Side-chain edits in a minibinder for an Acinetobacter Arc family protein

A glutamine sits near the middle of a helical site on the Arc family DNA-binding protein from Acinetobacter, offering a polar amide among greasy neighbours. This protein is our target, and the binder is a 65-residue miniprotein that lays two helices against it.

Target sequence: MGRNLADVEYKMRMTQDLKEKIVTSAKEHNRSMNADIVARLEESFEKDDAAEFDKGFVLQVIESQQDQINQLQKMIQDLMTQLRGSKE

Starting binder: PLETSKYVLRELQRLKRLFKMILANTGGGEISRWATRLIRRLNRLMGEARWLISEMEALEAAAAN

Backbone model:
Amino acid sequence: MGRNLADVEYKMRMTQDLKEKIVTSAKEHNRSMNADIVARLEESFEKDDAAEFDKGFVLQVIESQQDQINQLQKMIQDLMTQLRGSKE
Amino acid sequence: PLETSKYVLRELQRLKRLFKMILANTGGGEISRWATRLIRRLNRLMGEARWLISEMEALEAAAAN
């Protein structure tokens, strides 16, 4: 009766132990079992989004350091050239 | 040149520590493979820097005679 047309329904099977955990959690959070399940799934996807953001940051750090590695390699090559010139 | 070679070695060591930290905190995949490749490159460059230091110290010792 009060269901939003955008909402979809999916029938799900679960173990008795899981059901009891969800019922307990829902009571603790003062919400229906359905509301508790949805909230937990949304939180799980939010954690996935945070992990993706952290990956992007790490990639940016790695990229910024490649230029420094290239510069250090060039310094090594220049020093090797200087050393060979000294020995000749 | 000896001072420069020592500077290069120190910076390579710093970068290796950074990439090892990244590798320890990633669960595999693209980032882990990239960090591993860069650590291998850093190991090669550190070897070259150490060789330069050794050669330059030997030359300075010979010149002092």
């Amino acid at each position: 009766m009060g269901r939003n047309l955008a909402d979809v329904e999916y029938k799900m099977r679960m173990t008795q132990d899981l059901k009891e955990k969800i019922v307990t959690s829902a009571k603790e959070h003062n919400r229906s079992m359905n509301a508790d399940i949805v909230a937990r799934l949304e939180e799980s996807f939010e954690k996935d989004d945070a992990a993706e953001f952290d990956k992007g940051f790490v990639l940016q750090v790695i990229e910024s350091q490649q230029d420094q590695i290239n510069q250090l390699q060039k310094m090594i090559q220049d020093l090797m050239t200087q050393l060979r010139g000294s020995k000749e | 040149p000896l001072e420069t070679s020592k500077y290069v070695l120190r910076e390579l060591q710093r970068l290796k520590r950074l990439f090892k930290m990244i590798l320890a905190n990633t669960g595999g995949g693209e980032i882990s493979r990239w960090a591993t490749r860069l650590i291998r490159r850093l190991n090669r460059l550190m070897g070259e820097a150490r060789w330069l230091i050794s050669e330059m110290e030997a030359l300075e010792a010979a010149a002092a005679n």

That glutamine is target Gln68, and the site around it runs from Lys55 to Lys87. Every structure here is computed, and every verdict on binding comes from those models, with nothing measured. Each variant edits the parent, meaning the best binder so far, and its edits are carried forward only if it becomes the new parent.

1. Binder Arg14 hydrogen-bonds to target Gln68, while binder Arg41 lies against target Ile69 and hydrogen-bonds to Asn70 and Gln73. What do we expect from Arg14→Ser with Arg41→Phe? Result: The variant is predicted to bind more weakly. Serine makes no steady contact, and phenylalanine keeps only Ile69. Binder Ile22 and Trp34 also lose some packing. The missing hydrogen bonds are a likely cause, though we cannot divide the blame between the edits.

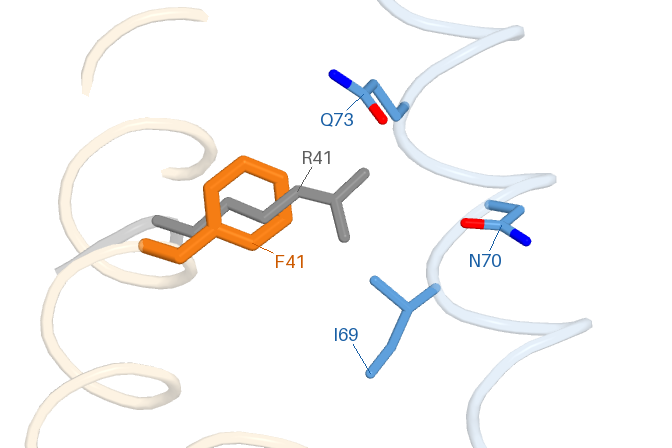
Arg41→Phe near target Ile69, Asn70 and Gln73, with the old side chain gray, the new one orange and target residues blue. The close-ups each come from a single predicted structure, whose polar contacts are dashed; only those that persist from model to model count as bonds in the text.

2. Binder Leu15 rests against target Gln65 and Gln68, and binder Glu48 against target Ile76 and Met80. What if they trade polarity, through Leu15→Gln and Glu48→Leu? Result: The modelled interaction stays about the same. The new glutamine hydrogen-bonds to Gln65 and Gln68, but binder Glu11 and Arg14 lose their own bonds to Gln68, so gains may simply offset losses. The new leucine touches only Ile76.

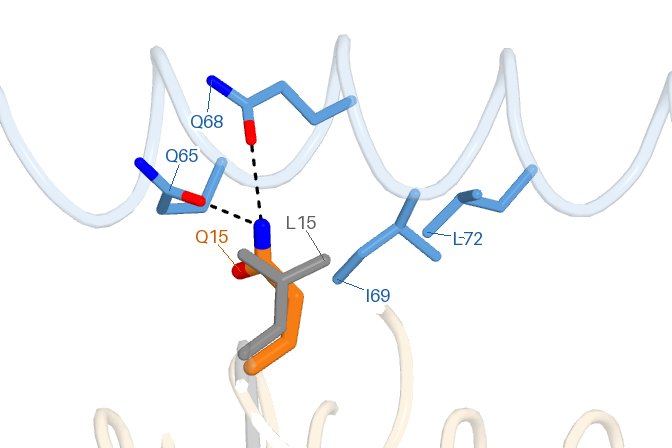
Leu15→Gln among target Gln65, Gln68, Ile69 and Leu72.

3. Binder Val8 nestles among target Leu72, Met75 and Ile76, and binder Arg41 reaches across target Ile69 to Asn70 and Gln73. How do rings fare here, with Val8→Phe and Arg41→His? Result: This variant is predicted to bind far more weakly. The model cannot place the binder reliably, so there are no new contacts to read. Phenylalanine may be too bulky for the valine's niche, and histidine too short to replace the arginine.

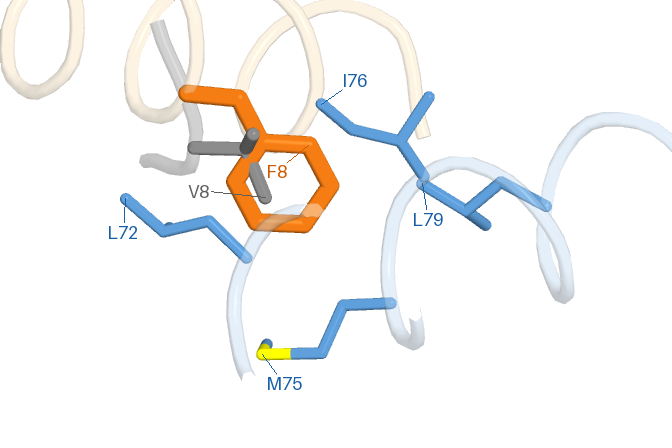
Val8→Phe with target Leu72, Met75, Ile76 and Leu79.

4. Binder Met56, late in the second helix, touches target Leu79. What happens with Met56→Phe alone? Result: The edit is predicted to be helpful, and this variant becomes the parent. Phenylalanine keeps Leu79 and also reaches target Leu83. A broad, rigid ring probably covers these leucines, a helical turn apart, better than a flexible methionine does.

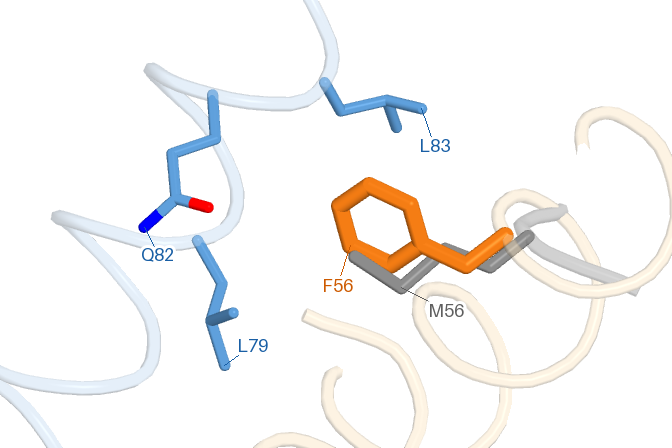
Met56→Phe beside target Leu79, Gln82 and Leu83.

5. In the first helix, binder Glu11 hydrogen-bonds to target Gln68 and leans on Leu72. Does Glu11→His make a difference? Result: The edit is predicted to be harmless, with no gain. Histidine retains the Leu72 contact and gives up the hydrogen bond, which suggests that this particular bond contributes little.

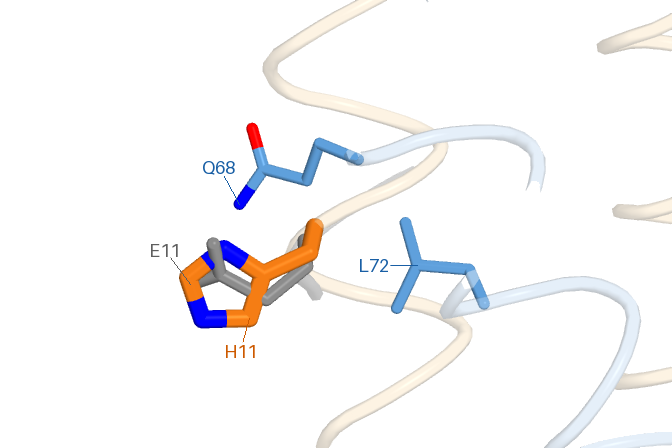
Glu11→His next to target Gln68 and Leu72.

6. Binder Trp34 spreads over target Leu59, Ile62, Glu63 and Gln66, hydrogen-bonding to the last, which binder Leu38 also touches. What follows when both shrink, through Trp34→Ile and Leu38→Thr? Result: The modelled interaction gets stronger, and both edits pass into the parent. Isoleucine touches only Ile62, while threonine hydrogen-bonds to Gln66. Binder Arg41 also gains a bond to Gln66, and binder Glu30 forms a salt bridge with target Lys55. Better polar pairing may outweigh the lost bulk, but neither edit can claim the credit alone.

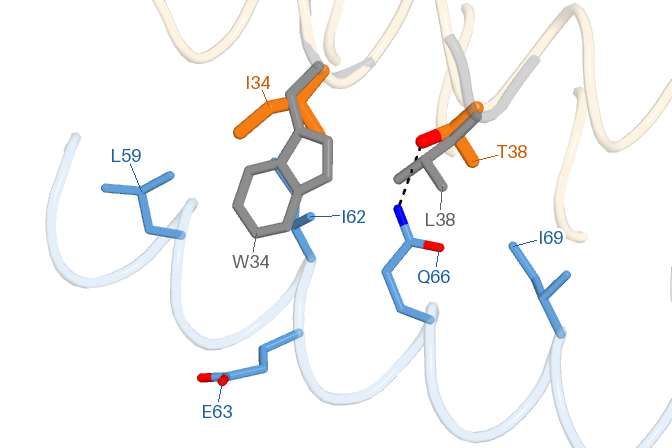
Trp34→Ile and Leu38→Thr facing target Leu59, Ile62, Glu63, Gln66 and Ile69.

7. Binder Leu15 meets target Gln65 and Gln68, and binder Leu45 meets target Gln73 and Ile76. What if both turn polar, with Leu15→Ser and Leu45→Glu? Result: Predicted binding is essentially unchanged. Serine now touches target Ile69, and glutamate keeps the old leucine's partners, presumably through the carbon stem of its side chain. Binder Glu48 gains contact with Ile76, while binder Glu30 loses its salt bridge. Neither leucine appears indispensable.

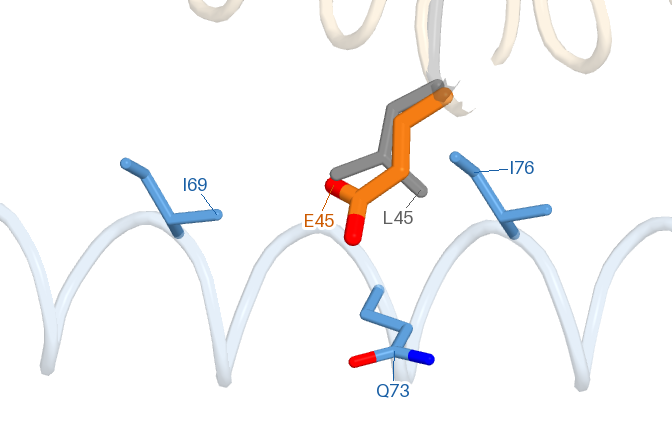
Leu45→Glu near target Ile69, Gln73 and Ile76.

8. In the present parent, binder Glu48 touches only target Met80. What does Glu48→Leu do by itself? Result: The modelled interaction holds about level. Leucine contacts target Ile76 in place of Met80, and exchanging one hydrophobic neighbour for another seems to be an even trade.

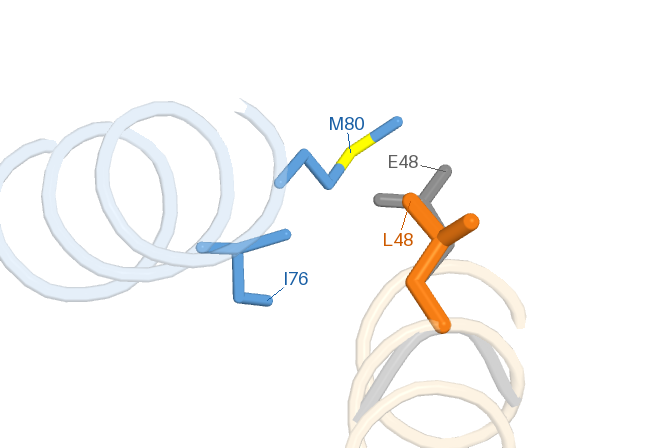
Glu48→Leu with target Ile76 and Met80.

9. Binder Ile31 sits against target Lys55, Val58 and Leu59, and binder Leu52 against target Ile76, Leu79 and Met80. Where do Ile31→Trp and Leu52→Ile take us? Result: Together they are predicted to be harmful. Tryptophan holds only Leu59, whereas isoleucine keeps the leucine's partners. Binder Glu30 loses its salt bridge, and binder Phe56 loses Leu79. The large ring may fit poorly, although the altered branching at position 52 could also disturb nearby packing.

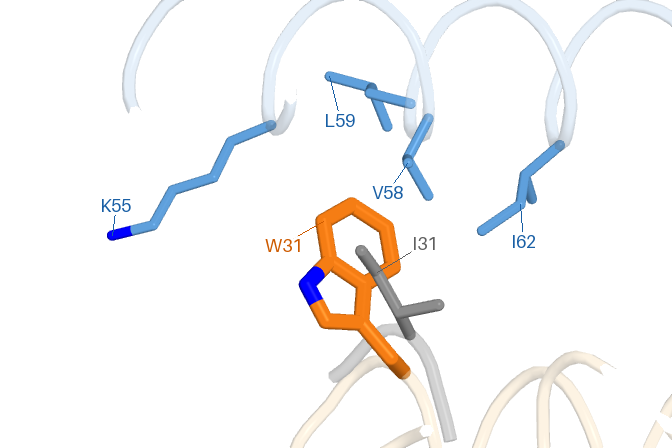
Ile31→Trp beside target Lys55, Val58, Leu59 and Ile62.

10. Binder Thr4 touches target Leu79, and binder Phe56 covers target Leu79, Gln82 and Leu83. What if the aromatic ring switches helices, through Thr4→Tyr and Phe56→Ile? Result: The modelled interaction gets weaker. Tyrosine finds no partner beyond Leu79, and isoleucine only grazes Leu83. Lost coverage at position 56 is the likely cause, in line with variant 4, though the tyrosine may contribute.

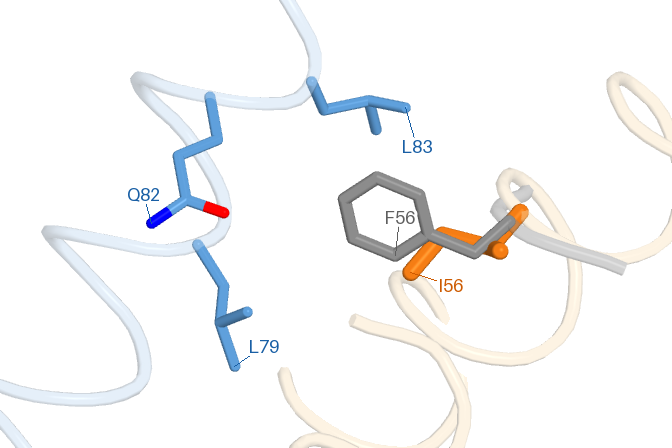
Phe56→Ile near target Leu79, Gln82 and Leu83.

11. Binder Ala58, in the second helix, has no lasting contact with the target. Does adding a charge with Ala58→Glu matter? Result: The edit is predicted to be neutral. Glutamate finds no steady partner either, probably because this position lies outside the interface.

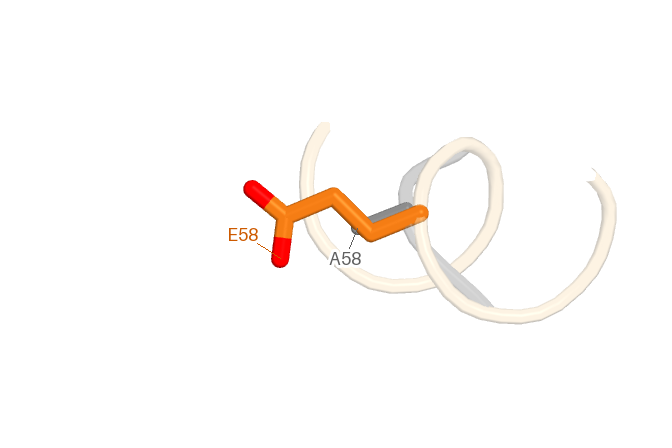
Ala58→Glu, with no target residue close enough to be drawn.

12. Binder Ser5 just brushes target Leu79, and binder Leu42 presses on target Ile69. What comes of Ser5→Met with Leu42→Met? Result: The binder is predicted to bind more weakly. Yet its Met5 reaches target Met75, Ile76 and Leu79, its Met42 keeps Ile69, and its Leu52 gains target Leu83. These contacts do not explain the decline.

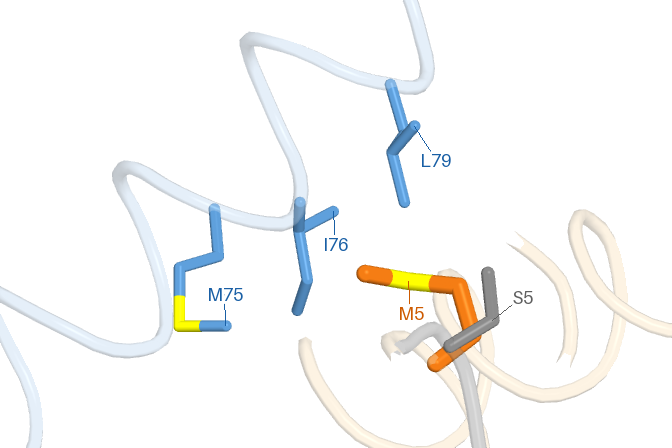
Ser5→Met near target Met75, Ile76 and Leu79, with the old binder laid onto the new pose.

13. Binder Arg41 now hydrogen-bonds to target Gln66, Asn70 and Gln73 while lying on Ile69. Binder Glu55 touches target Leu83 and forms a salt bridge with Lys87. How do Arg41→Tyr and Glu55→Tyr compare? Result: The modelled interaction gets much weaker. The tyrosines keep Ile69 and Leu83 respectively, but the hydrogen bonds and the salt bridge vanish. Packing alone apparently cannot replace these polar links, though the cost of each edit is unknown.

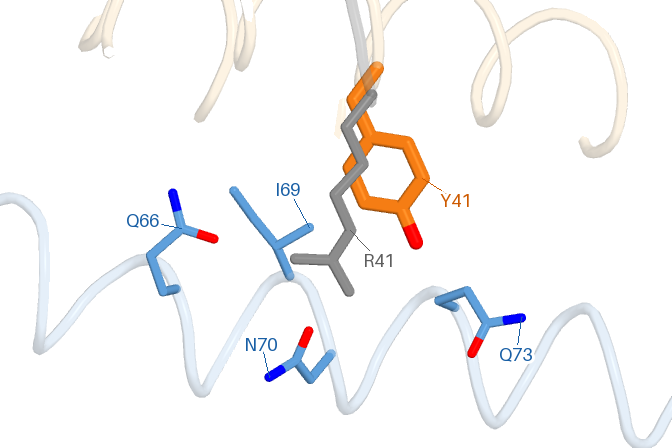
Arg41→Tyr among target Gln66, Ile69, Asn70 and Gln73.

14. Binder Leu12 contacts target Leu72, and binder Ile34 contacts target Ile62. What should Leu12→Pro with Ile34→Tyr do? Result: The pair is predicted to be harmful. Proline still touches Leu72, and tyrosine adds target Glu63 and Gln66 to Ile62. Other contacts shift both ways, with binder Val8 losing Leu72 and binder Glu30 losing its salt bridge. Proline lacks the backbone hydrogen that a helix uses for bonding, so it may distort the first helix, but the tyrosine could share the blame.

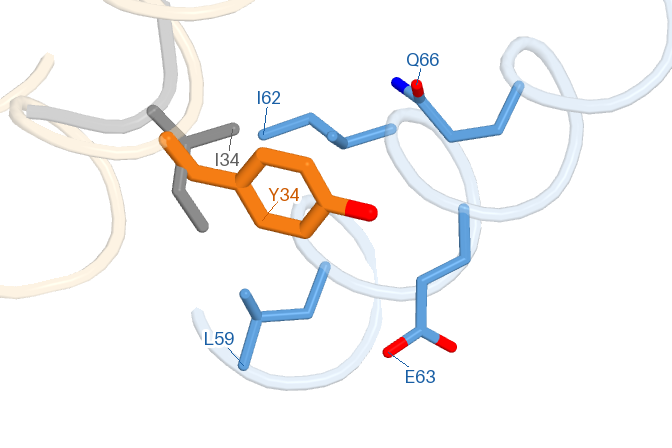
Ile34→Tyr facing target Leu59, Ile62, Glu63 and Gln66.

15. Binder Leu15 lies against target Gln65 and Gln68, while Gly28, in the binder's connecting loop, has no steady partner. What about Leu15→Ile with Gly28→Asp? Result: This variant is predicted to bind more tightly and becomes the parent. Isoleucine settles against target Gln68 and Ile69, and aspartate meets target Lys55 in a salt bridge, although binder Ile31 loses target Leu59. The added charge pair, the more hydrophobic partner for position 15, or both could account for the gain.

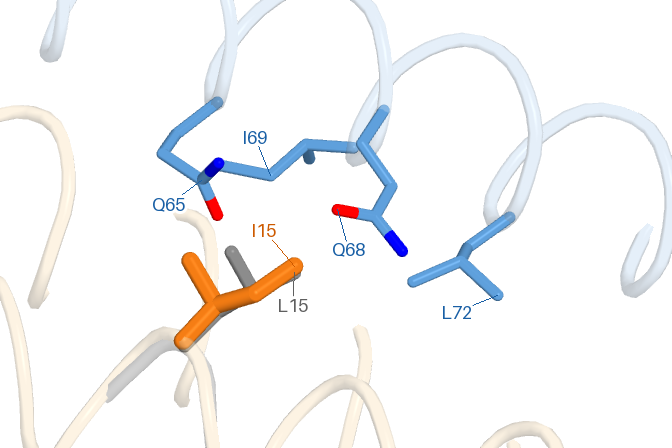
Leu15→Ile among target Gln65, Gln68, Ile69 and Leu72.

16. Binder Pro1 skims target Leu79 and Gln82, and binder Trp51 rests on target Met80 and Leu83. Do Pro1→Met and Trp51→Tyr shift the balance? Result: Predicted binding remains about where it was. Methionine makes fuller contact with Leu79 and Gln82, tyrosine keeps the tryptophan's partners, and binder Glu48 and Leu52 gain some packing. A smaller ring seems sufficient at position 51, and contacts from a chain end may be too mobile to add much.

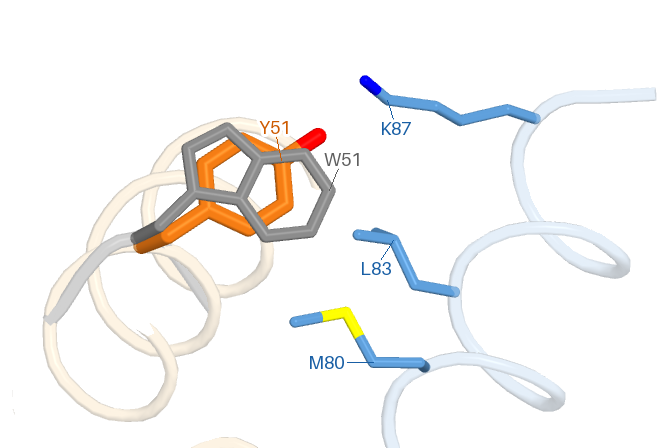
Trp51→Tyr beside target Met80, Leu83 and Lys87.

17. Binder Ser5 has only a glancing contact with target Leu79, and binder Arg14 hydrogen-bonds to target Gln68. What is the effect of Ser5→Met with Arg14→Leu? Result: The modelled interaction weakens. Methionine lies against target Ile76 and Leu79, while leucine has no steady partner. Losing the arginine's bond is a plausible cause, as in variant 1, but Met5 also appears in the weaker variant 12, so either edit could be responsible.

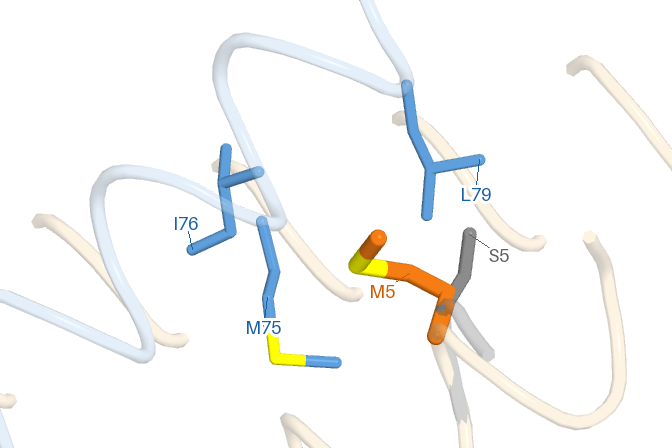
Ser5→Met with target Met75, Ile76 and Leu79.

18. Binder Ser5 still sits at the fringe of target Leu79. What if Ser5→Ala simply removes its hydroxyl? Result: The edit is predicted to be harmless but brings no advantage. Alanine touches Leu79 just as lightly, suggesting that the hydroxyl does little for the interface.

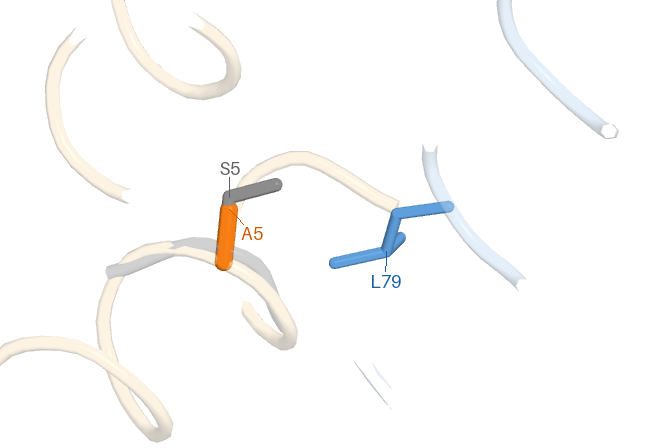
Ser5→Ala next to target Leu79.

The best design overall is variant 15, which carries Leu15→Ile, Gly28→Asp, Trp34→Ile, Leu38→Thr and Met56→Phe. It is predicted to bind far more tightly than the starting binder, and its interface is modelled with confidence.

Final binder: PLETSKYVLRELQRIKRLFKMILANTGDGEISRIATRTIRRLNRLMGEARWLISEFEALEAAAAN

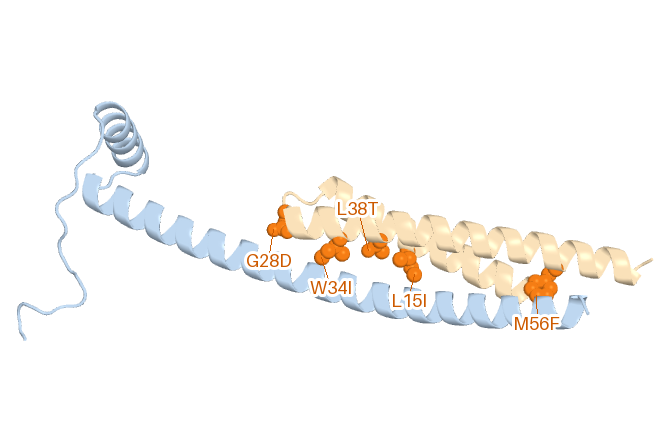
The whole final complex, with the target pale blue, the binder pale orange and side chains that differ from the start as orange spheres.

So what does this target want from a binder? The predictions favor hydrophobic cover along the target stretch from Leu72 to Leu83, supplied by binder Tyr7, Val8, Leu12, Trp51, Leu52 and Phe56. Phenylalanine at position 56 has the clearest support, because its predicted benefit appears in a single edit. Toward the other end, binder Phe19, Ile31 and Ile34 cover target Val58 and Ile62, while binder Ile15 and Leu42 meet target Ile69 in the middle.

The target's polar residues are best served, in these models, by polar partners: binder Arg14 for Gln68, Thr38 for Gln66, and Arg41 for Asn70 and Gln73. The favored design also sets acids against the lysines at either end, with binder Asp28 and Glu30 at target Lys55 and binder Glu55 at target Lys87. The evidence for these pairings comes from combined edits, so their individual worth is less certain.

Binder positions 11, 15, 45, 48, 51 and 58 tolerate the substitutions tried. The predictions argue against replacing Arg41 with a ring, removing Arg14 or shrinking Phe56, and they cast suspicion on large aromatics at positions 8 and 31, methionine at position 5 and proline within the first helix. They favor side chains matched to their neighbours in size and chemistry over those that merely touch more of the target.